# Antibody Fv changes against a GspE N-terminal domain protein

The target is a type II secretion system protein GspE N-terminal domain-containing protein from Desulfobacterales.

Target sequence: MGNEYLTYRFGFMAVQKGFVTPEQVSNALEVQFDENVGAKKHRLIGEILVDMGFMDTSQVNKVLESMSEKPLPLLFDMRV

Starting Fv, with heavy (HC) and light (LC) chains each numbered sequentially: VH: EVQLVQSGPEVKKPGASIKVSCRASGYKFRYYIITWVRQAPGQGLEWMGWIIPADGITNSAQKFQGRVTMTTDTSTSTAYMEVRSLRSDDTAVYYCARGDLFLPPSSFFDYWGQGTLVTVSS VL: DIVMTQSPLSLPVTLGQPASISCRSSRGLLYSDGNTGLNWFQQRPGQSPRRLIHNVSSRDSGVPDRFSGSGSRTDFTLKISRVEAEDVGVYYCMQLLELPVTFGQGTKVEIK

Structure prediction before any mutation:
């Protein structure tokens, strides 16, 4: 529950900051999903995006900082 | 090419249930919301709710809560919407539409299914 | 709920002439990120809706440039600079600022 929520927030904010495209986020999420199912590997979406060359660590940190400040999109505000 | 293909028209009696399918192709199904909207004959559009296929999180309009169930099957890239306890005023064309989870909400509803006519008559 | 009010509800037009459709929301639609949650849809007879304009004024790919959107906060307008026969149908505005998602009543455009 909380892991999926934070992952979606991260992806949305990374796209909004212009660091990645929605397609790049979706590709990284497919990698994360495949790793969780097949290999029991539990990398965070930011780590995967860095390894794929779509973000660097500084960009990841900027996204994490803004996640605590900005409201979620409307879609996420109604989830409990 | 993005496509949303819905199940065919149905005729139901009051009190029955209907399950409409929406099969997606041409994009990565798990991370696009699927929205359900209906349109009574000669009337406007009415939002019913939506679902995130990746985790099954849903939100539905208050008037439908308790009798609408939305689900997905990610292995077949198909969304389902079920309405129970049908009434004659549930007669409508039911549409599915998608939205990119990682874009602002103004980017939603870019592709629609062809619609499914559900007729509820005694 | 945010109420979306369209006018006119019926719009007979002469081919080649301009058309203008108004949409008013019961509350401002500006989101905290600077986007405005106002979209326009076209529904041709017997067809599913098609998005024409998103975020007030951004024309979707493949939408002719005779369609334009404008407005801010609560007052929005869709314009067709020169109506063609293929433009017959019902036009809806929609807000996606908050749930439930709500549509205007629709404006039926016909050739007179």
């Amino acid at each position: 529950m909380g892991n999926e929520y934070l992952t979606y927030r991260f992806g949305f904010m990374a796209v909004q900051k212009g660091f990645v495209t929605p397609e790049q986020v979706s590709n990284a999420l497919e990698v994360q999903f495949d790793e969780n199912v097949g290999a029991k590997k539990h990398r965070l979406i930011g780590e995967i995006l860095v390894d794929m060359g779509f973000m660097d660590t500084s960009q990841v940190n900027k996204v994490l900082e803004s996640m605590s400040e900005k409201p979620l999109p409307l879609l996420f505000d109604m989830r409990v | 090419e993005v496509q949303l293909v819905q199940s065919g028209p149905e005729v139901k009696k009051p009190g029955a249930s209907i399950k409409v399918s929406c099969r997606a192709s041409g994009y990565k199904f798990r991370y696009y919301i699927i929205t359900w909207v209906r349109q009574a004959p000669g009337q406007g559009l009415e939002w019913m709710g939506w679902i995130i296929p990746a985790d099954g999180i849903t939100n539905s309009a208050q008037k439908f809560q308790g009798r609408v169930t939305m689900t997905t099957d990610t292995s077949t890239s198909t969304a389902y919407m079920e309405v129970r306890s049908l009434r004659s005023d549930d007669t409508a064309v039911y549409y599915c539409a998608r939205g990119d989870l990682f874009l602002p909400p103004s980017s939603f509803f870019d592709y629609w299914g062809q619609g499914t006519l559900v007729t509820v008559s005694s | 709920d945010i109420v979306m009010t369209q006018s006119p509800l019926s719009l007979p037009v002469t081919l080649g002439q301009p058309a203008s459709i108004s949409c008013r929301s019961s509350r401002g639609l500006l989101y905290s990120d600077g986007n405005t949650g106002l979209n326009w849809f076209q529904q041709r007879p017997g067809q599913s809706p098609r998005r024409l304009i998103h975020n007030v004024s951004s024309r979707d790919s493949g939408v002719p440039d005779r369609f334009s959107g404008s407005g801010s906060r609560t007052d929005f307008t869709l314009k067709i600079s020169r109506v063609e026969a293929e433009d017959v149908g019902v036009y809806y505005c929609m807000q996606l600022l908050e749930l439930p998602v709500t549509f205007g009543q629709g404006t039926k455009v016909e050739i007179k």

Every structure and binding effect described here is a computational prediction rather than a measurement.

## CDR-H3 and CDR-H2

The first mutant is HC L103A, in CDR-H3, where the leucine rests on target P22. It scores above the starting design and becomes the incumbent. Alanine only grazes target F12, P22 and R79, but neighbouring HC F102 now packs against target F12. A smaller side chain may let the loop settle more closely.

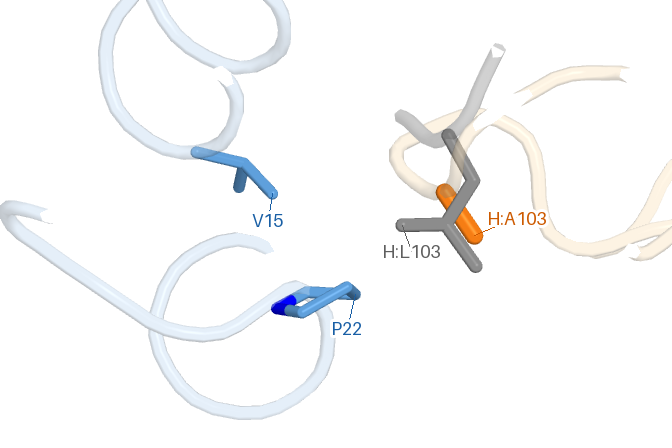
HC L103A near target V15 and P22, with the old side chain gray, the new one orange and target residues blue. Here and below, any dashes link polar atoms that lie close in one sampled model; the text goes by what most predictions agree on, which may be fewer bonds.

HC D100N removes the charge from a CDR-H3 aspartate that only brushes target P22 and R79. The predicted effect is positive, so the change is kept. Asparagine packs on target P22 and hydrogen-bonds to S26. A neutral amide is probably easier to accommodate beside a proline ring than a carboxylate.

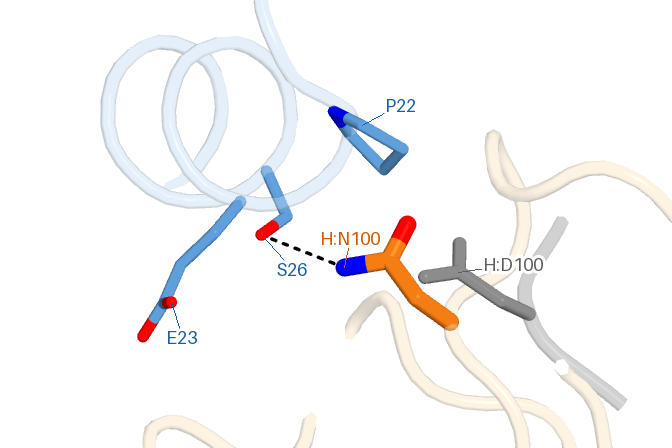
HC D100N with target P22, E23 and S26.

In CDR-H2, HC I52F enlarges a residue in faint contact with target Y8 and R79. The mutant scores below the incumbent and is dropped. Phenylalanine does pack against both target residues, so the contacts don't explain the loss.

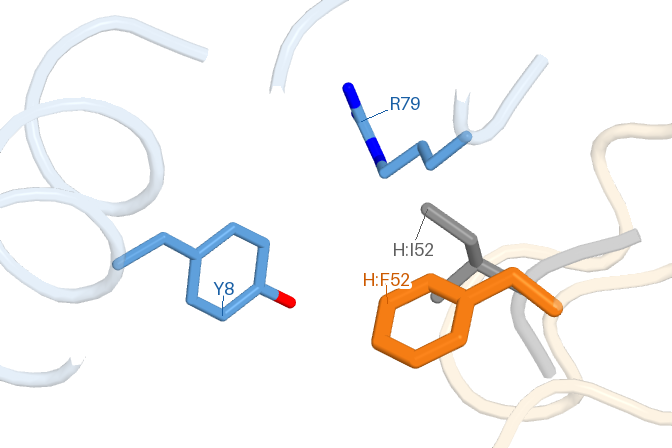
HC I52F with target Y8 and R79.

HC G99S and HC P104Y come together in CDR-H3. The glycine has no persistent target contact, and the proline skims target P22 and R79. The modelled interface improves, and both changes join L103A and D100N in the incumbent.

The Fv shifts on the target. Serine stays out of contact, while tyrosine packs on target F12, L72 and L74, and HC F108 reaches L74 too. A ring spanning the target's helix and loop is a plausible source of the gain, though this mutant alone cannot divide the credit.

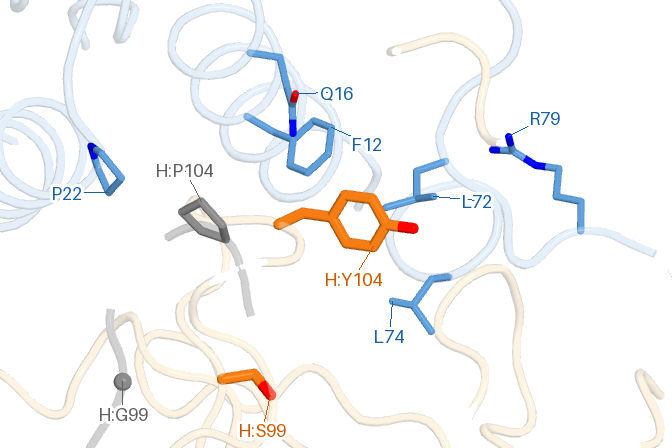
HC P104Y, from the mutant also carrying HC G99S, with target F12, Q16, P22, L72, L74 and R79.

## CDR-L1 and the CDR-H2 flank

LC D33N alters a CDR-L1 aspartate that packs against target Q16 and hydrogen-bonds to it. Predicted affinity is much lower, and the aspartate stays. Asparagine keeps a hydrogen bond but loses the packing, and the backbone hydrogen bond between LC L97 and target L74 disappears. The carboxylate may be the better acceptor for the glutamine amide, helping to position the LC.

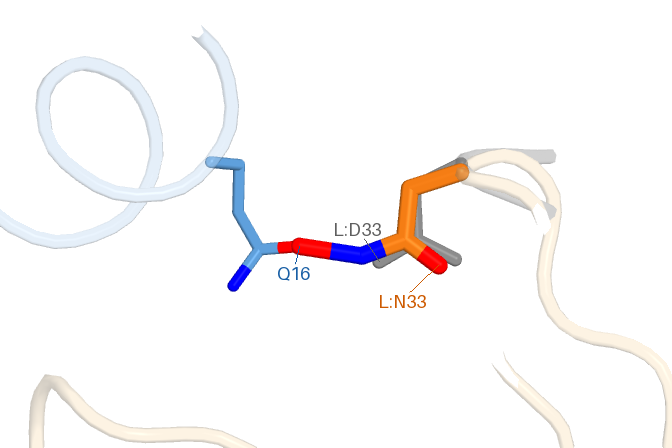
LC D33N with target Q16.

HC I57K puts a positive charge in CDR-H2, where isoleucine packs against target E4. This is predicted to be strongly deleterious and is discarded. Lysine forms no salt bridge with E4 and lies against target V80 instead. The LC also loses its contact with target P71 and its backbone bond to L74. A nearby opposite charge apparently offers little when the side chain doesn't pair with it.

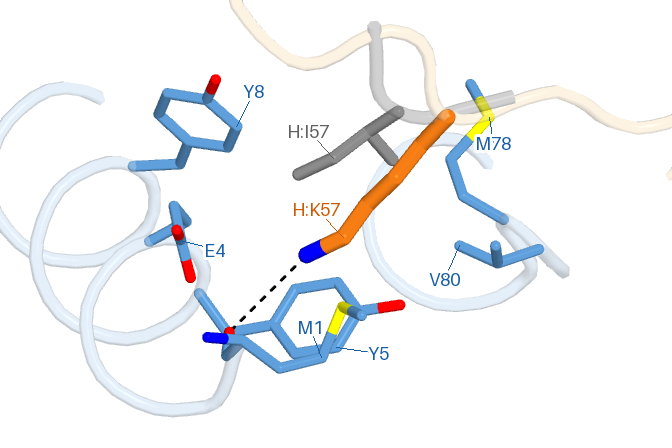
HC I57K with target M1, E4, Y5, Y8, M78 and V80.

LC Y31V replaces the CDR-L1 tyrosine that lies on target P71 and L72 and hydrogen-bonds to the L72 backbone. It scores far below the incumbent. Valine touches only target P73, and HC Y104 loses L72 as well. Holding this loop likely takes the tyrosine's reach and hydrogen-bonding ability.

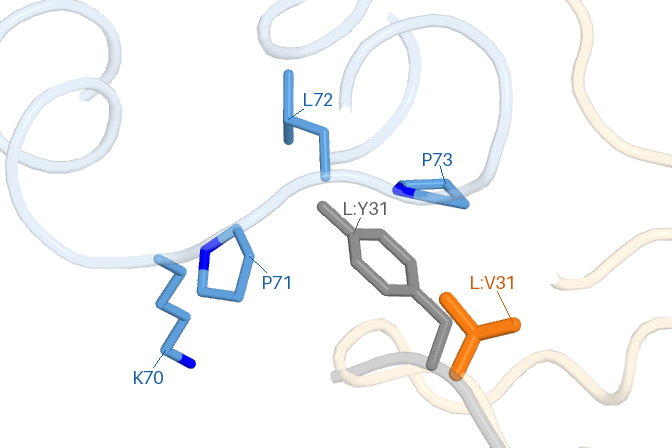
LC Y31V with target K70, P71, L72 and P73.

## CDR-H3 between the target's helices and loop

HC Y104G strips away the ring that sits on target F12, L72 and L74, leaving HC S99 in place. The predicted effect is negative, so tyrosine is retained. Glycine makes no lasting contact, the Fv moves, and HC I52 and D55 stop packing on target Y8. This suggests that the tyrosine matters in its own right, while the value of S99 remains unknown.

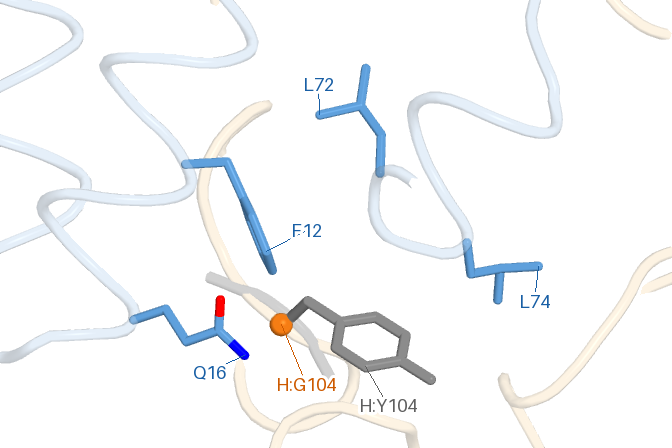
HC Y104G with target F12, Q16, L72 and L74.

HC L101E introduces an acid where leucine packs on target Y8 and L75. The modelled interface deteriorates sharply, and the change is rejected. Glutamate forms a salt bridge with target R79, but the binder shifts, and HC D55 loses its hydrogen bond to Y8. The ion pair seems a poor exchange for nonpolar packing.

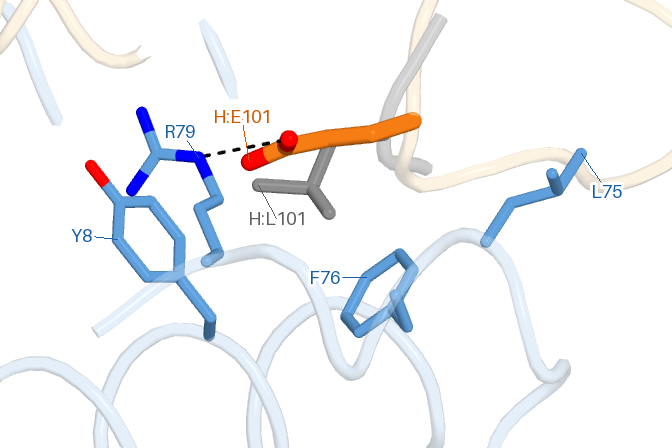
HC L101E with target Y8, L75, F76 and R79.

HC L101P changes the same leucine, this time alongside LC E98D, which shortens a CDR-L3 glutamate resting on target P73. The pair scores well below the incumbent, and neither is kept. Proline barely reaches target F12, aspartate only grazes L74, and the LC L97 backbone bond is gone. Both side chains give up their packing, so either or both could be responsible.

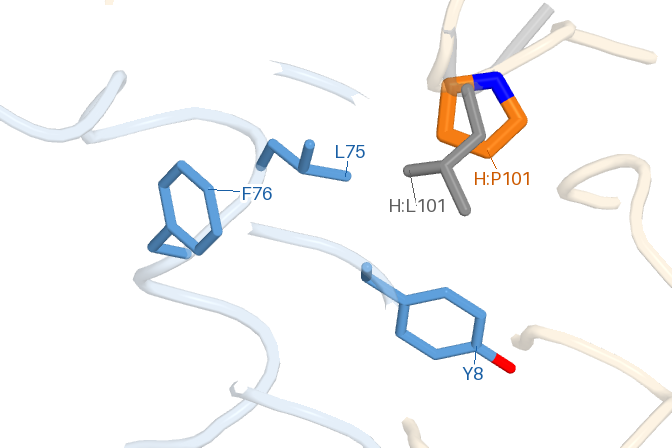
HC L101P with target Y8, L75 and F76.

HC F102I changes a ring surrounded by target Y8, G11, F12, P22, V25 and L29. Predicted affinity is far lower, and phenylalanine stays. No reliable bound structure emerges, so there are no new contacts to interpret. Target G11, having no side chain, probably leaves a hollow that a flat ring fills better than a branched isoleucine.

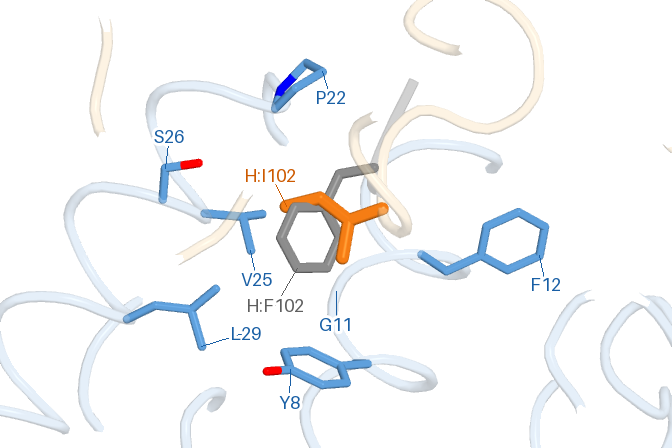
HC F102I with target Y8, G11, F12, P22, V25, S26 and L29.

HC A103D swaps the alanine, which now packs on target P22, for an acid. It is predicted to be deleterious and is not carried forward. Aspartate still touches P22, but HC Y104 trades target L72 for P73, and HC Y31 loses S26. Since alanine also outscores leucine, the site appears to suit something small and uncharged.

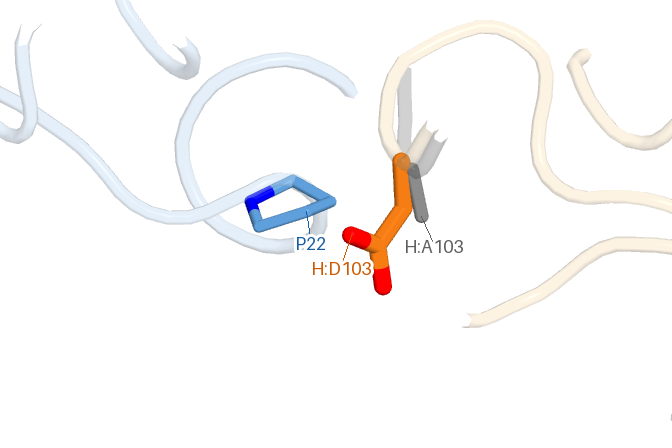
HC A103D with target P22.

## CDR-H1 and the contacts around the LC

In CDR-H1, HC R30H replaces an arginine lying against target F33. The predicted effect is strongly negative, leaving the incumbent unchanged. Histidine packs on target E30 and F33 and hydrogen-bonds to E30, yet packing is lost elsewhere, on target S26, Y8 and L72. A closer grip at this edge may pull the Fv away from more valuable contacts.

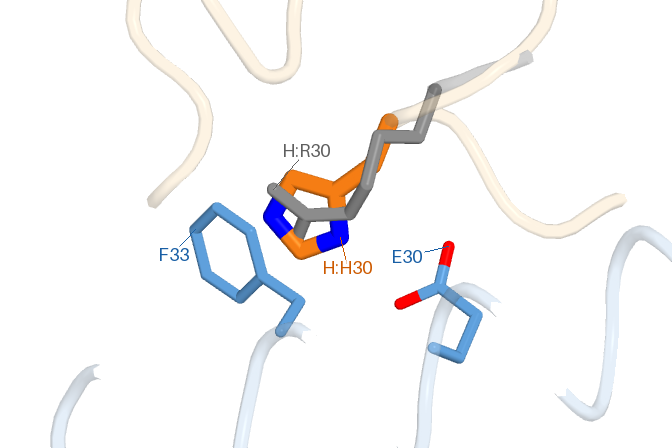
HC R30H with target E30 and F33.

LC Y31L tries leucine in place of the tyrosine that holds target P71 and L72. The modelled interface deteriorates badly, and tyrosine is kept. Leucine finds no steady contact, while HC F108 and LC L96 both come off target L74. Taken with valine, this suggests hydrophobicity alone is insufficient, though it doesn't separate the role of the ring from that of its hydroxyl.

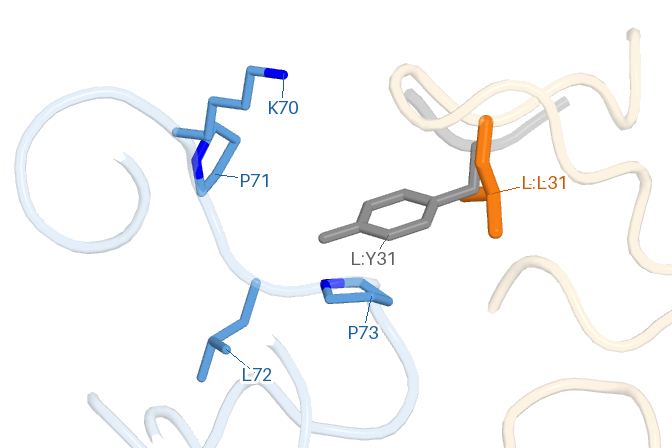
LC Y31L with target K70, P71, L72 and P73.

HC L101G and LC D33G together remove the leucine on target Y8 and L75 and the aspartate bonded to target Q16. The mutant scores far below the incumbent and is set aside. HC G101 just brushes target F12, and LC G33 has no stable partner. Both positions are sensitive in single mutants, so each may contribute, but their shares are unknown.

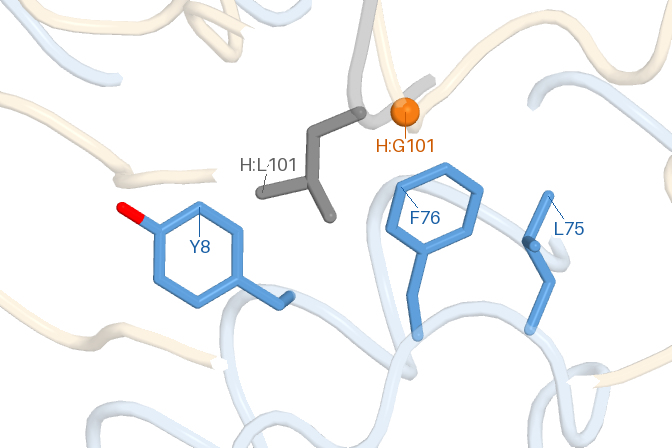
HC L101G with target Y8, L75 and F76.

LC L99Q makes a CDR-L3 residue polar where leucine packs on target L74. Predicted affinity falls steeply, so leucine remains. Glutamine keeps that contact and adds a hydrogen bond to the L74 backbone, but HC L101 loses target L75 and HC Y104 loses L72. The amide probably disturbs the nonpolar cluster more than its hydrogen bond repays.

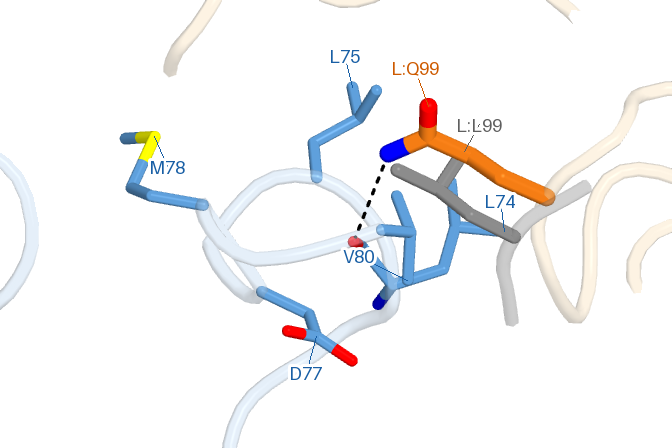
LC L99Q with target L74, L75, D77, M78 and V80.

## The nonpolar face of CDR-H3

HC Y104K substitutes a long, charged side chain for the ring on target F12, L72 and L74. It scores below the incumbent and is not adopted. Like glycine, lysine makes no sustained contact, and the Fv repositions, with HC I52 leaving target Y8. Length alone doesn't seem to replace a broad aromatic surface.

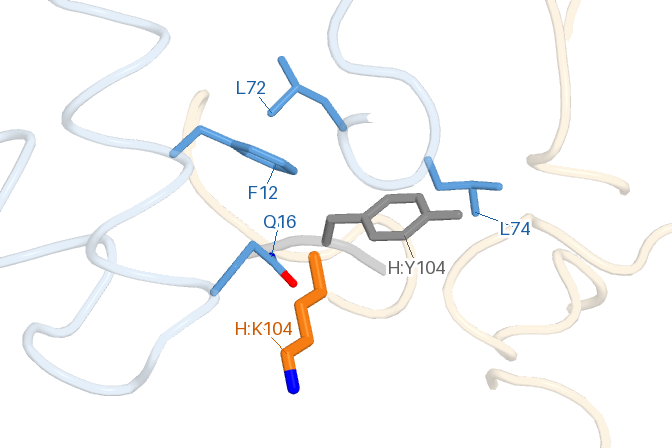
HC Y104K with target F12, Q16, L72 and L74.

HC L101K places a positive charge at the leucine touching target Y8 and L75. This is predicted to be highly deleterious, and the incumbent stands. Lysine keeps Y8 but not L75, and as the binder shifts, HC Y31 and I52 lose Y8. Both charges fare poorly here, which points to a need for nonpolar bulk.

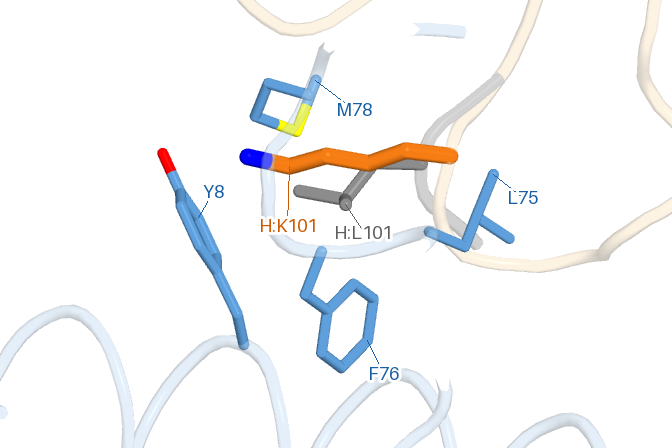
HC L101K with target Y8, L75, F76 and M78.

## The overall design and what the target wants

The best design carries HC G99S, D100N, L103A and P104Y, with the LC unchanged. It scores far above the start, and its interface is predicted with confidence.

Its sequence: VH: EVQLVQSGPEVKKPGASIKVSCRASGYKFRYYIITWVRQAPGQGLEWMGWIIPADGITNSAQKFQGRVTMTTDTSTSTAYMEVRSLRSDDTAVYYCARSNLFAYPSSFFDYWGQGTLVTVSS VL: DIVMTQSPLSLPVTLGQPASISCRSSRGLLYSDGNTGLNWFQQRPGQSPRRLIHNVSSRDSGVPDRFSGSGSRTDFTLKISRVEAEDVGVYYCMQLLELPVTFGQGTKVEIK

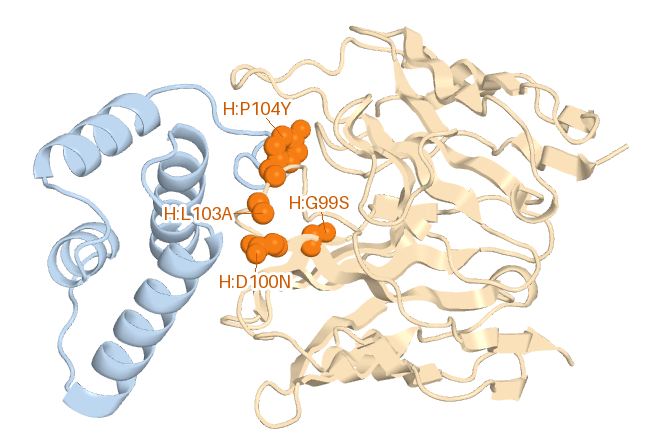
The whole final complex, with the target pale blue, the binder pale orange and side chains that differ from the start as orange spheres.

The predictions favor a nonpolar CDR-H3 core: phenylalanine at HC 102 among the target's helices, leucine at HC 101 across target Y8 and L75, and tyrosine at HC 104 linking F12 to L72 and L74. Nearby, they prefer a small, uncharged residue at HC 103 against target P22, and asparagine over aspartate at HC 100, although that residue's direct contacts do not persist in the final model.

On the LC, they favor tyrosine at 31 on the target's P71 and L72, aspartate at 33 for Q16, and leucine at 99 on L74, along with an intact backbone bond from LC L97 to target L74. On the HC flanks, isoleucines at 52 and 57 and arginine at 30 outscore the replacements tried.

The changes to avoid, by these predictions, are charges at HC 101, 103 and 104, loss of the key aromatic rings, and a new hydrogen bond or salt bridge that comes at the cost of existing packing.